Substitutions in a minibinder designed against dynein axonemal assembly factor 1 homolog

The target was a bilaterian dynein axonemal assembly factor 1 homolog, possibly a single domain of the protein. Its site lay across neighboring strands bearing aromatic, aliphatic and polar side chains, bordered by loops with several charged residues.

Target sequence: MADDAENISPDEGGVPSNHDSSDDARASPESESLASKLENNGEADDEATEELVILDVDAVTIENLDGLVGLNSLFLGKNKITRLQNLDCLLNLKVLGIQSNRITKIEGLGRLVSLDQLYLSHNGIQILEGLNNNTKLNTLDLACNRIHRIENISHLVNLEEFWVRSSRVPLLSFRLCRDSFNLVCYGQFNGNAVSDWKDIDELIPAKGLQTVYLEGNPIQQDPNYRRKLKLALPSLVQIDATLCR

Starting sequence of the 70-residue minibinder: MKPFKDMTKAELNRLVLDSIADNPEYKAQFKGVSKILRVEPDPDDPNQVAVYVRTKSGEEELILVEIPED

The two are predicted to dock like this:
Amino acid sequence: MADDAENISPDEGGVPSNHDSSDDARASPESESLASKLENNGEADDEATEELVILDVDAVTIENLDGLVGLNSLFLGKNKITRLQNLDCLLNLKVLGIQSNRITKIEGLGRLVSLDQLYLSHNGIQILEGLNNNTKLNTLDLACNRIHRIENISHLVNLEEFWVRSSRVPLLSFRLCRDSFNLVCYGQFNGNAVSDWKDIDELIPAKGLQTVYLEGNPIQQDPNYRRKLKLALPSLVQIDATLCR
Amino acid sequence: MKPFKDMTKAELNRLVLDSIADNPEYKAQFKGVSKILRVEPDPDDPNQVAVYVRTKSGEEELILVEIPED
């Protein structure tokens, strides 16, 4: 997965650009842009992440990112964030991790056209939407949300990993201890609940799709579940935690 | 959990992200990091992932991240 275009400092001798004069004070002088350098050297580390920000525990709102326009990775996991907002300036962002928050709607990602990996597991998302411009996505993690339909992603043709595993929250009320306290675990099935085989058609355009997690969804109850997935998506190498070969 | 050597890069990345989010000491350590260069299984410890980073002072370092079993 190559996310980064270039790792170079510009210092080419013969300068095509006149802005060398503007950085006069420095001697990066023999300017050069990168270009050539571009030797491109710029691509020296396609595995590199250029800048990383990790928000503190208990953050409730995404804010104060205005000056971080070069950010490549943003880690917001295990906070209390309820809305995806204030991300528009992060045009170079490649990895966004917002697992275990309180997000209920996928929004605010339309300017993140370089995004390769999006981790949204363990939120409360109900509708798969809001990814119209994120066509470079190769990894989409929506495990443990409340999604019922796989939809609105047929344009994600570069997808290699699609995770929509459900954690079943049992419908129960119960007490785990015999004192006067009851641990009441209530729940109805409130995880992801993909049940319609027609939804798998949304994944067909992703011809490089290698891994899908649908474990725990009603669709898994089909006795031919793995066979039907492999037939519909022949590129798959892994379904849930089990290899297809 | 399958062995880390059998995981895709995305799976390893997710484990690292989760560990950083869950552990204040890792959060503090990674605030000194300017880039994550790559992530690989640790060949010497099956419960650790090797995270290669560039620090804010410009040095490249290795941080071993332990993945707790839940």
């Amino acid at each position: 997965m190559a996310d980064d275009a270039e790792n170079i400092s510009p210092d080419e001798g013969g300068v095509p650009s006149n802005h060398d004069s503007s950085d006069d004070a420095r001697a990066s002088p023999e300017s050069e842009s990168l270009a050539s350098k571009l030797e491109n050297n710029g691509e020296a580390d396609d595995e590199a992440t250029e800048e990383l920000v990790i928000l503190d525990v208990d953050a409730v709102t995404i804010e104060n990112l205005d000056g971080l326009v070069g950010l490549n990775s943003l880690f917001l996991g295990k906070n209390k964030i309820t809305r995806l907002q204030n991300l528009d300036c992060l045009l170079n962002l490649k990895v966004l991790g917002i697992q275990s928050n309180r997000i209920t709607k996928i929004e605010g990602l339309g300017r993140l056209v370089s995004l390769d990996q999006l981790y949204l597991s363990h939120n409360g998302i109900q509708i798969l939407e809001g990814l119209n411009n994120n066509t470079k996505l190769n990894t989409l993690d929506l495990a443990c949300n409340r999604i019922h339909r796989i939809e609105n992603i047929s344009h994600l043709v570069n997808l290699e990993e699609f995770w929509v595993r459900s954690s079943r929250v049992p419908l129960l009320s119960f007490r785990l201890c015999r004192d006067s306290f009851n641990l009441v675990c209530y729940g109805q099935f409130n995880g992801n609940a993909v049940s319609d085989w027609k939804d798998i058609d949304e994944l067909i355009p992703a011809k490089g799709l290698q891994t899908v997690y649908l474990e725990g969804n009603p669709i898994q109850q089909d006795p031919n579940y793995r066979r039907k997935l492999k037939l519909a998506l022949p590129s798959l190498v892994q379904i849930d935690a089990t290899l297809c070969r | 959990m399958k062995p880390f050597k059998d995981m895709t890069k995305a799976e390893l990345n997710r484990l690292v992200l989760d560990s950083i989010a869950d552990n204040p000491e890792y959060k503090a350590q990674f605030k000194g990091v300017s880039k994550i260069l790559r992530v690989e299984p640790d060949p010497d410890d099956p419960n650790q992932v090797a995270v290669y980073v560039r620090t804010k002072s410009g040095e490249e370092e290795l941080i071993l991240v332990e993945i707790p079993e839940d």

All structures and outcomes here were computed, and none was measured. Each mutant was made from the best design so far and compared with it, and its substitutions were carried forward only where stated.

The first mutant combined D22S in helix 1 with K27A in helix 2. Binder Asp22 had formed a salt bridge with target Lys78, and Lys27 had rested against target Ile54. The variant was predicted to be a worse binder than the starting design. It could not be placed reliably on the target, and shortening either side chain may have removed useful support.

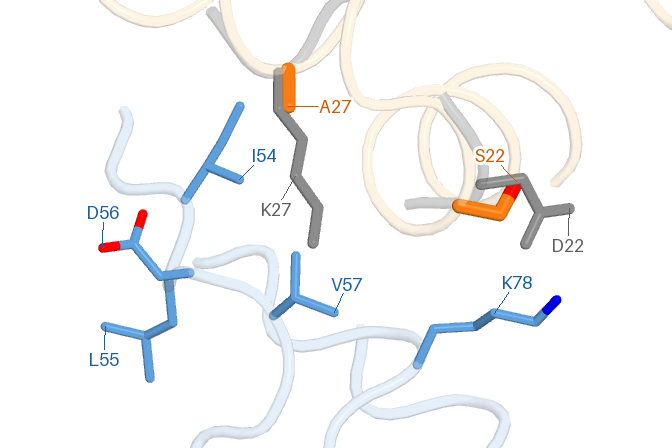
D22S and K27A are overlaid on the earlier pose, with old side chains gray, new ones orange and target residues, including Ile54, Asp56 and Lys78, blue. Only one of the repeated predictions is pictured each time, with dashes for its possible hydrogen bonds; only those that persist from model to model count as bonds in the text.

A10K replaced a helix 1 alanine nestled against target Thr139, Glu161 and Trp163, while K31R replaced a helix 2 lysine paired with target Asp56. The predicted result was a setback. No dependable pose emerged. Since arginine preserves the charge at position 31, crowding by Lys10 seemed the likelier cause, although neither substitution was tested alone.

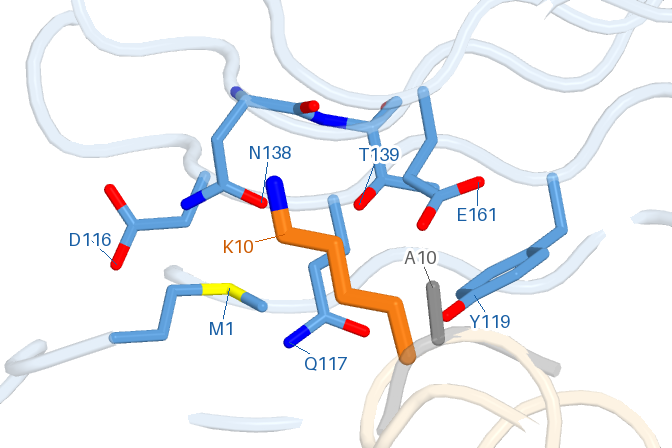
A10K is overlaid on the earlier pose near target Tyr119, Thr139 and Glu161.

L15A in helix 1 and E25K in helix 2 changed residues that had no consistent contact with the target. The pair was computed to be affinity-enhancing and was carried forward. The binder shifted on the target, but neither new residue engaged it steadily, so direct contacts did not explain the gain.

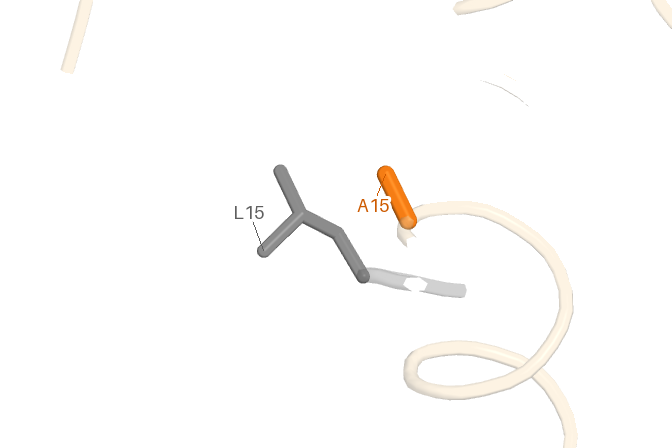
L15A is shown with no target residue close enough to draw.

A21R altered a helix 1 alanine lying against target Gly77 and Lys78, and K56M removed a loop lysine that formed a salt bridge with target Glu50. In the model, this variant looked like a far worse binder than the best design so far. Its placement was uncertain. A bulky cation beside target Lys78 and the loss of a charge pair were both plausible causes.

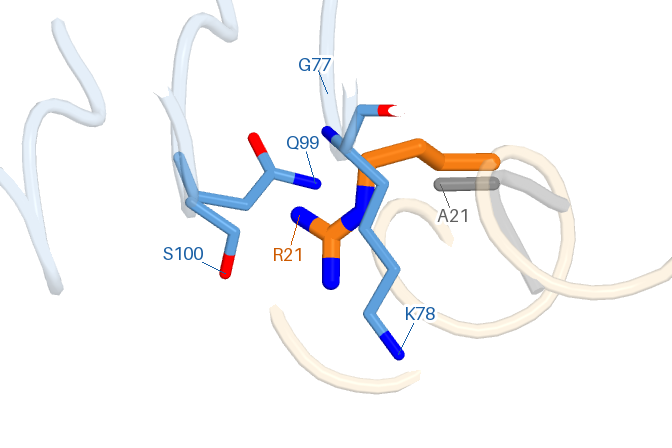
A21R is overlaid on the earlier pose near target Gly77, Lys78 and Gln99.

D18N was paired with R54K. Binder Asp18 in helix 1 had hydrogen-bonded to target Gln99, whereas Arg54 in the binder's strand 2 had no regular target partner. The prediction amounted to a setback. No reliable complex was obtained, perhaps because a neutral amide accepts hydrogen bonds less strongly than a carboxylate, though R54K could have contributed.

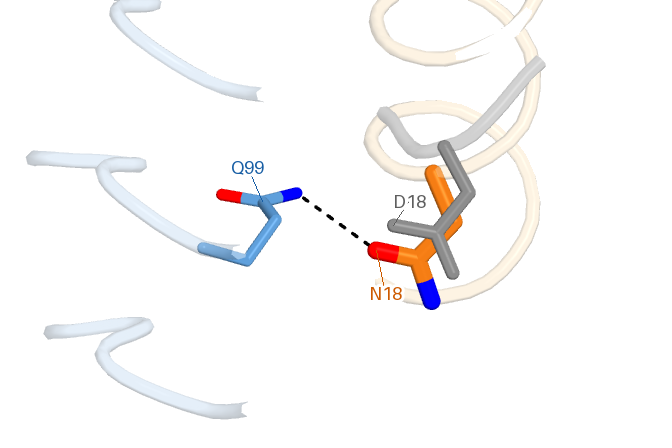
D18N is shown beside target Gln99.

I20T changed a helix 1 isoleucine that touched target Phe75, and E60M changed a strand 3 glutamate with no lasting target contact. Together they were predicted to be strongly affinity-reducing. The binding mode was unresolved. The smaller, more polar threonine may have covered the aromatic ring poorly, but its effect was not isolated.

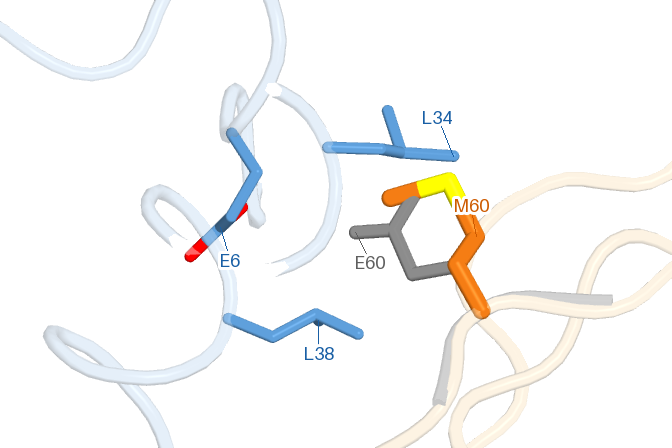
E60M is overlaid on the earlier pose near target Glu6, Leu34 and Leu38.

N13M and S19A both fell in helix 1, where Asn13 had hydrogen-bonded to target Gln117 and Ser19 had made no persistent contact. The variant was modelled as a far better binder, and both substitutions were kept. Met13 lay against target Tyr119, while Ala19 still lacked a partner. A flexible, nonpolar side chain probably suited this aromatic surface better than a short amide.

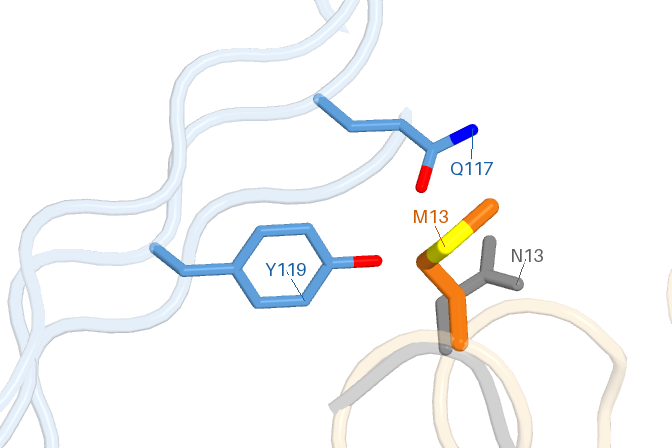
N13M is shown with target Gln117 and Tyr119.

F30Y in helix 2 and I36L in strand 1 altered residues that touched target Ile54 and Phe75, respectively. The computed outcome was a large setback. Both new side chains kept those partners, but binder Asp22 lost its packing against target Lys78, and binder Lys31 lost its salt bridge to target Asp56. The added hydroxyl or the altered branching may have disturbed the surrounding fit.

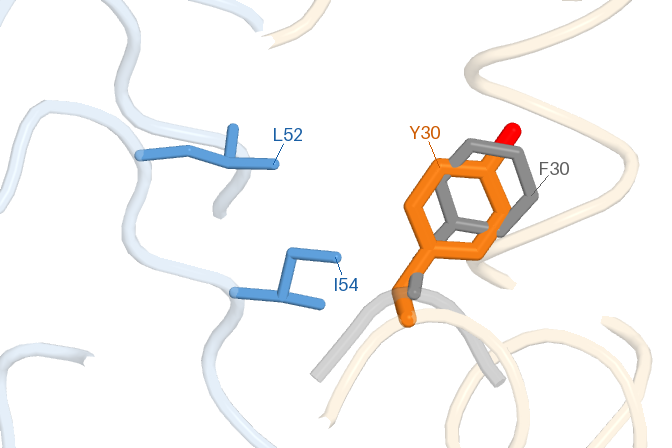
F30Y is shown near target Leu52 and Ile54, with the old binder overlaid on the new pose.

M13N restored asparagine where methionine had covered target Tyr119, leaving Ala19 in place. It was predicted to be strongly affinity-reducing. Asn13 only grazed target Gln117 and Tyr119, and the pose shifted. Binder Ile20 and Phe30 lost contact with target Ile54, as did binder Val33 with target Leu52. This reversal pointed to Met13 as the main source of the earlier gain and suggested that it helped seat the whole binder.

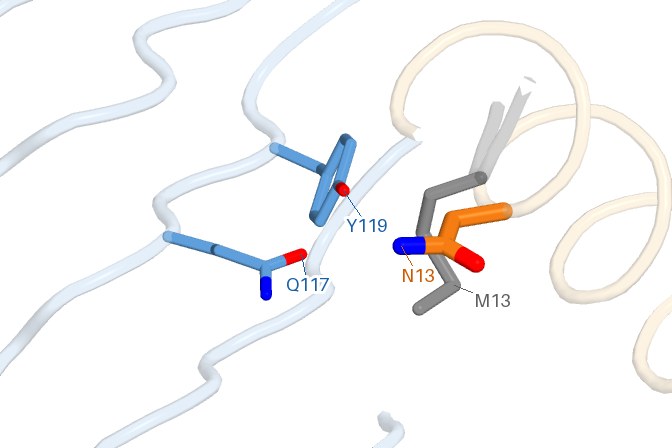
M13N is shown with target Gln117 and Tyr119.

D18H and K31V replaced the binder's hydrogen-bond partner for target Gln99 and its salt-bridge partner for target Asp56. The variant looked like a far worse binder in the prediction. His18 touched target Gln99 and hydrogen-bonded to target Ser121, but Val31 made no stable contact. Among other rearrangements, binder Arg14 lost its own bond to Ser121, and binder Ala10 left target Thr139. Either the missing charge pair or the disturbance along helix 1 could have been responsible.

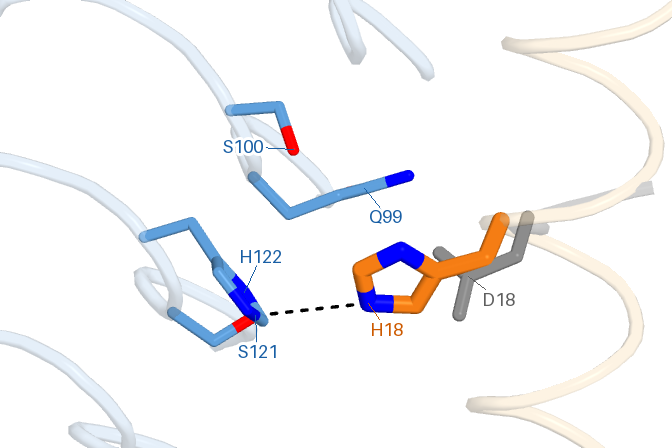
D18H is shown with target Gln99, Ser121 and His122.

K2S shortened a loop lysine that hydrogen-bonded to target Gln238, and D22E lengthened the aspartate paired with target Lys78. The modelled result was a large setback. Glu22 retained the salt bridge, but Ser2 had no steady partner and the binder adopted a different pose. The lost bond or the longer reach of glutamate may have driven that change.

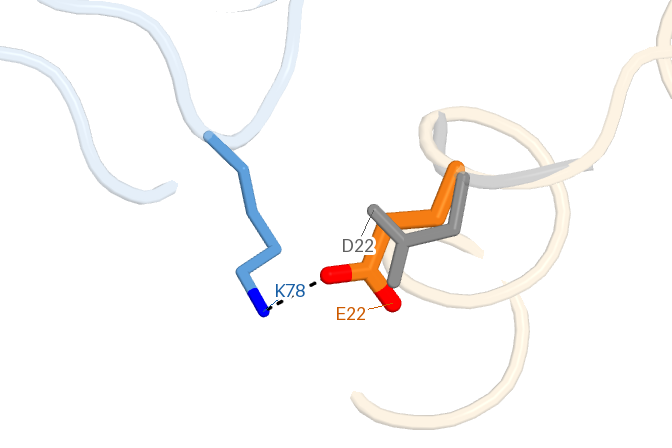
D22E is shown beside target Lys78, with the old binder overlaid on the new pose.

D42S replaced a loop aspartate that had no sustained contact with the target. It was predicted to be affinity-enhancing and was carried forward. Ser42 made no sustained contact either, leaving the gain unexplained at the interface. Removing a negative charge might have eased long-range repulsion from this acidic target.

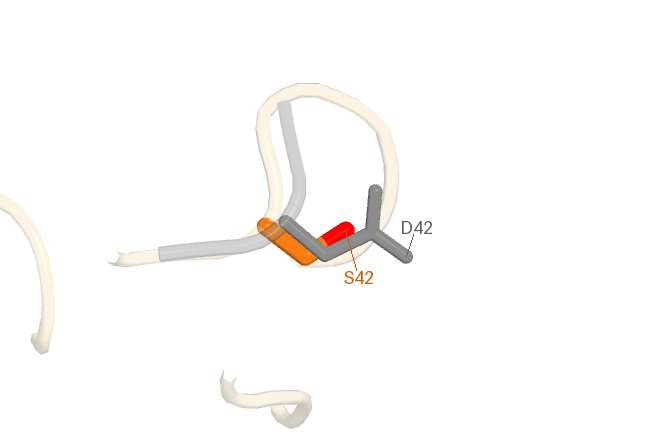
D42S is shown with no target residue close enough to draw.

L17P was combined with K27A. Binder Leu17 in helix 1 had packed against target Phe75 and Tyr119, with a backbone hydrogen bond to target Gln99, and Lys27 had touched target Ile54 and Asp56. The variant was predicted to bind far worse than the best design so far. It had no well-defined pose. Proline probably distorted the helix, although K27A had also appeared in an earlier unfavorable pair.

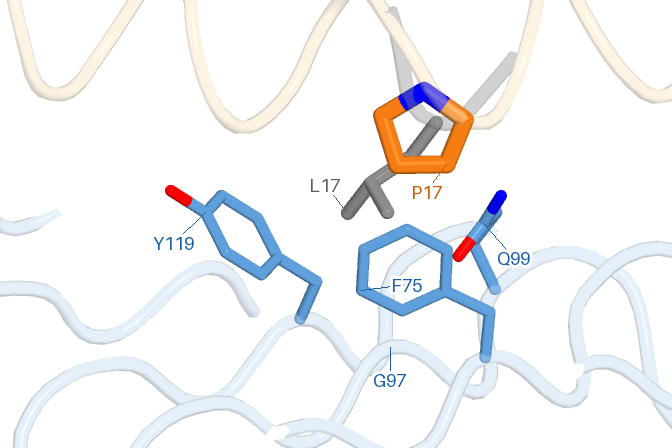
L17P is overlaid on the earlier pose near target Phe75, Gln99 and Tyr119.

L17I alone exchanged the same leucine, against target Phe75 and Tyr119, for its isomer. The computed outcome was a neutral change. Ile17 touched both rings and packed against target Gln99, though without the backbone bond. A similar aliphatic volume was apparently sufficient.

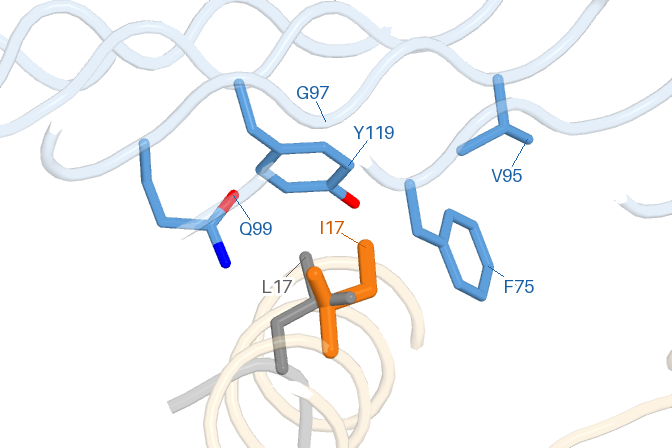
L17I is shown with target Phe75, Gln99 and Tyr119.

D18L removed the carboxylate bonded to target Gln99, while V33F enlarged a loop valine resting on target Leu52. The pair was modelled as strongly affinity-reducing. Leu18 touched Gln99 without the hydrogen bond, and Phe33 scarcely met Leu52. Binder Lys27 gained a salt bridge to target Asp56, but binder Ala10 lost a backbone bond to target Tyr119. The added hydrophobic bulk seemingly did not make up for the specific contacts lost.

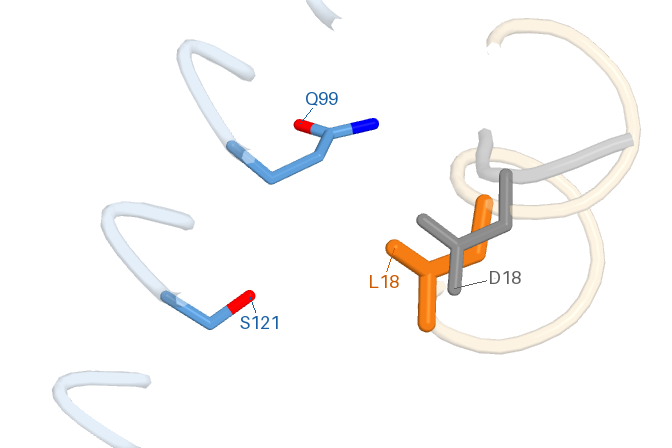
D18L is shown with target Gln99 and Ser121.

K35I replaced a strand 1 lysine that lay against target Glu50 and formed a salt bridge with it. The variant was computed to be a far worse binder. No trustworthy pose was found. As the only substitution, it showed that Lys35 mattered in the model, probably because its charge and reach suited the acidic stretch at target Glu50 and Glu51.

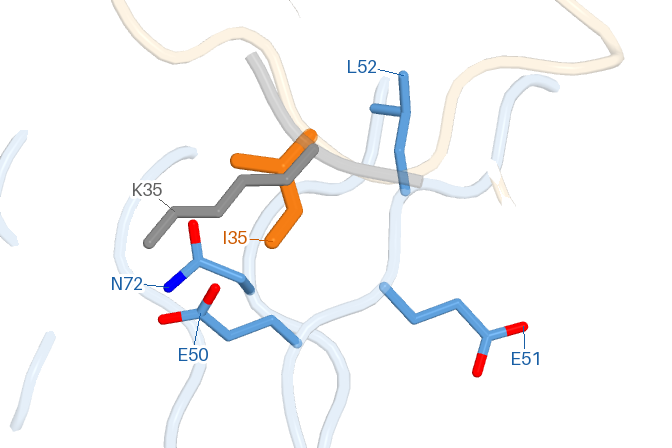
K35I is overlaid on the earlier pose near target Glu50, Glu51 and Leu52.

L17F and D22E enlarged the leucine on target Phe75 and Tyr119 and the aspartate paired with target Lys78. The prediction was a large setback. The complex could not be modelled with confidence. A rigid ring may have crowded a space that accepted leucine and isoleucine, but D22E had also been part of another unfavorable mutant, so the cause remained ambiguous.

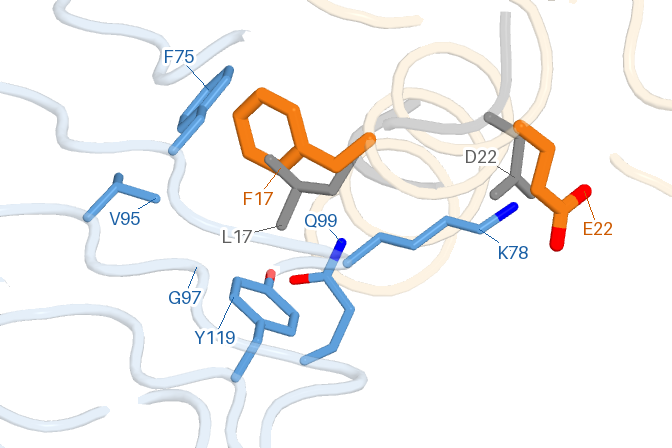
L17F and D22E are overlaid on the earlier pose near target Phe75, Lys78 and Tyr119.

A21E replaced the helix 1 alanine that sat against target Gly77. It was predicted to be strongly affinity-reducing. In a different pose, Glu21 touched target Phe75, Leu76 and Gly77 and hydrogen-bonded to the backbone of the latter two. Taken with the mutant containing A21R, this suggested that the original pose had little room for a long side chain of either charge.

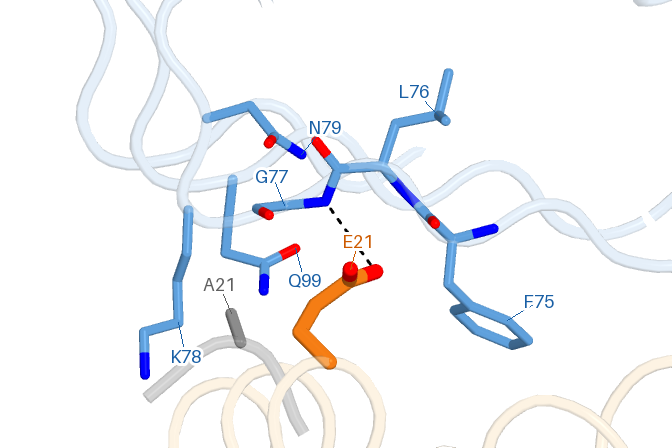
A21E is shown with target Phe75, Leu76, Gly77 and Lys78.

The best design overall carried N13M, L15A, S19A, E25K and D42S. It was predicted to bind far better than the starting design, and its interface was modelled with confidence.

Final sequence: MKPFKDMTKAELMRAVLDAIADNPKYKAQFKGVSKILRVEPSPDDPNQVAVYVRTKSGEEELILVEIPED

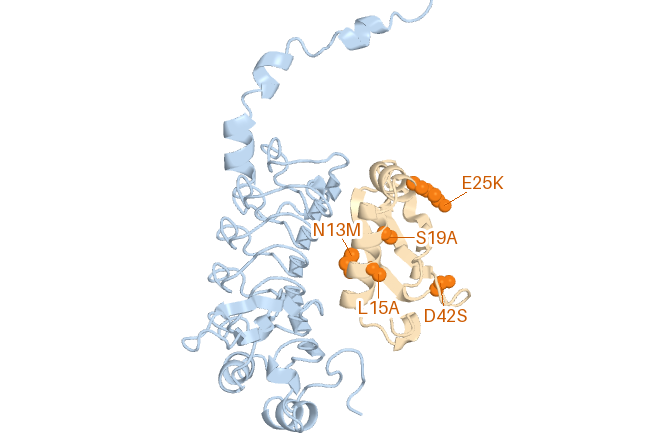
The final complex is shown with the target pale blue, the binder pale orange and the side chains that differ from the start as orange spheres.

The predictions favored a binder whose first helix covered the target's aromatic residues with closely fitting nonpolar side chains. The clearest preference was for methionine over asparagine at binder position 13, against target Tyr119. Leucine or isoleucine suited position 17, against target Phe75 and Tyr119, and a small alanine suited position 21, against target Gly77. Paired substitutions gave less certain support for keeping binder Ala10 against target Trp163, and binder Ile20, Phe30, Val33 and Ile36 over the patch formed by target Leu52, Ile54 and Phe75.

Around this core, the predictions favored complementary polar partners, most clearly binder Lys35 with target Glu50. The best design also retained binder Lys2, Asp18, Asp22 and Lys31 opposite target Gln238, Gln99, Lys78 and Asp56, respectively, although these were changed only in pairs. Binder Thr8, Glu11, Arg14 and Ser34 made further polar contacts but were never varied. The changes to avoid, by these predictions, were long side chains at the closely packed alanines, proline within helix 1 and loss of the polar pairings. Even conservative interface substitutions were often part of unfavorable mutants, whereas some positions without direct target contact offered room for predicted gains.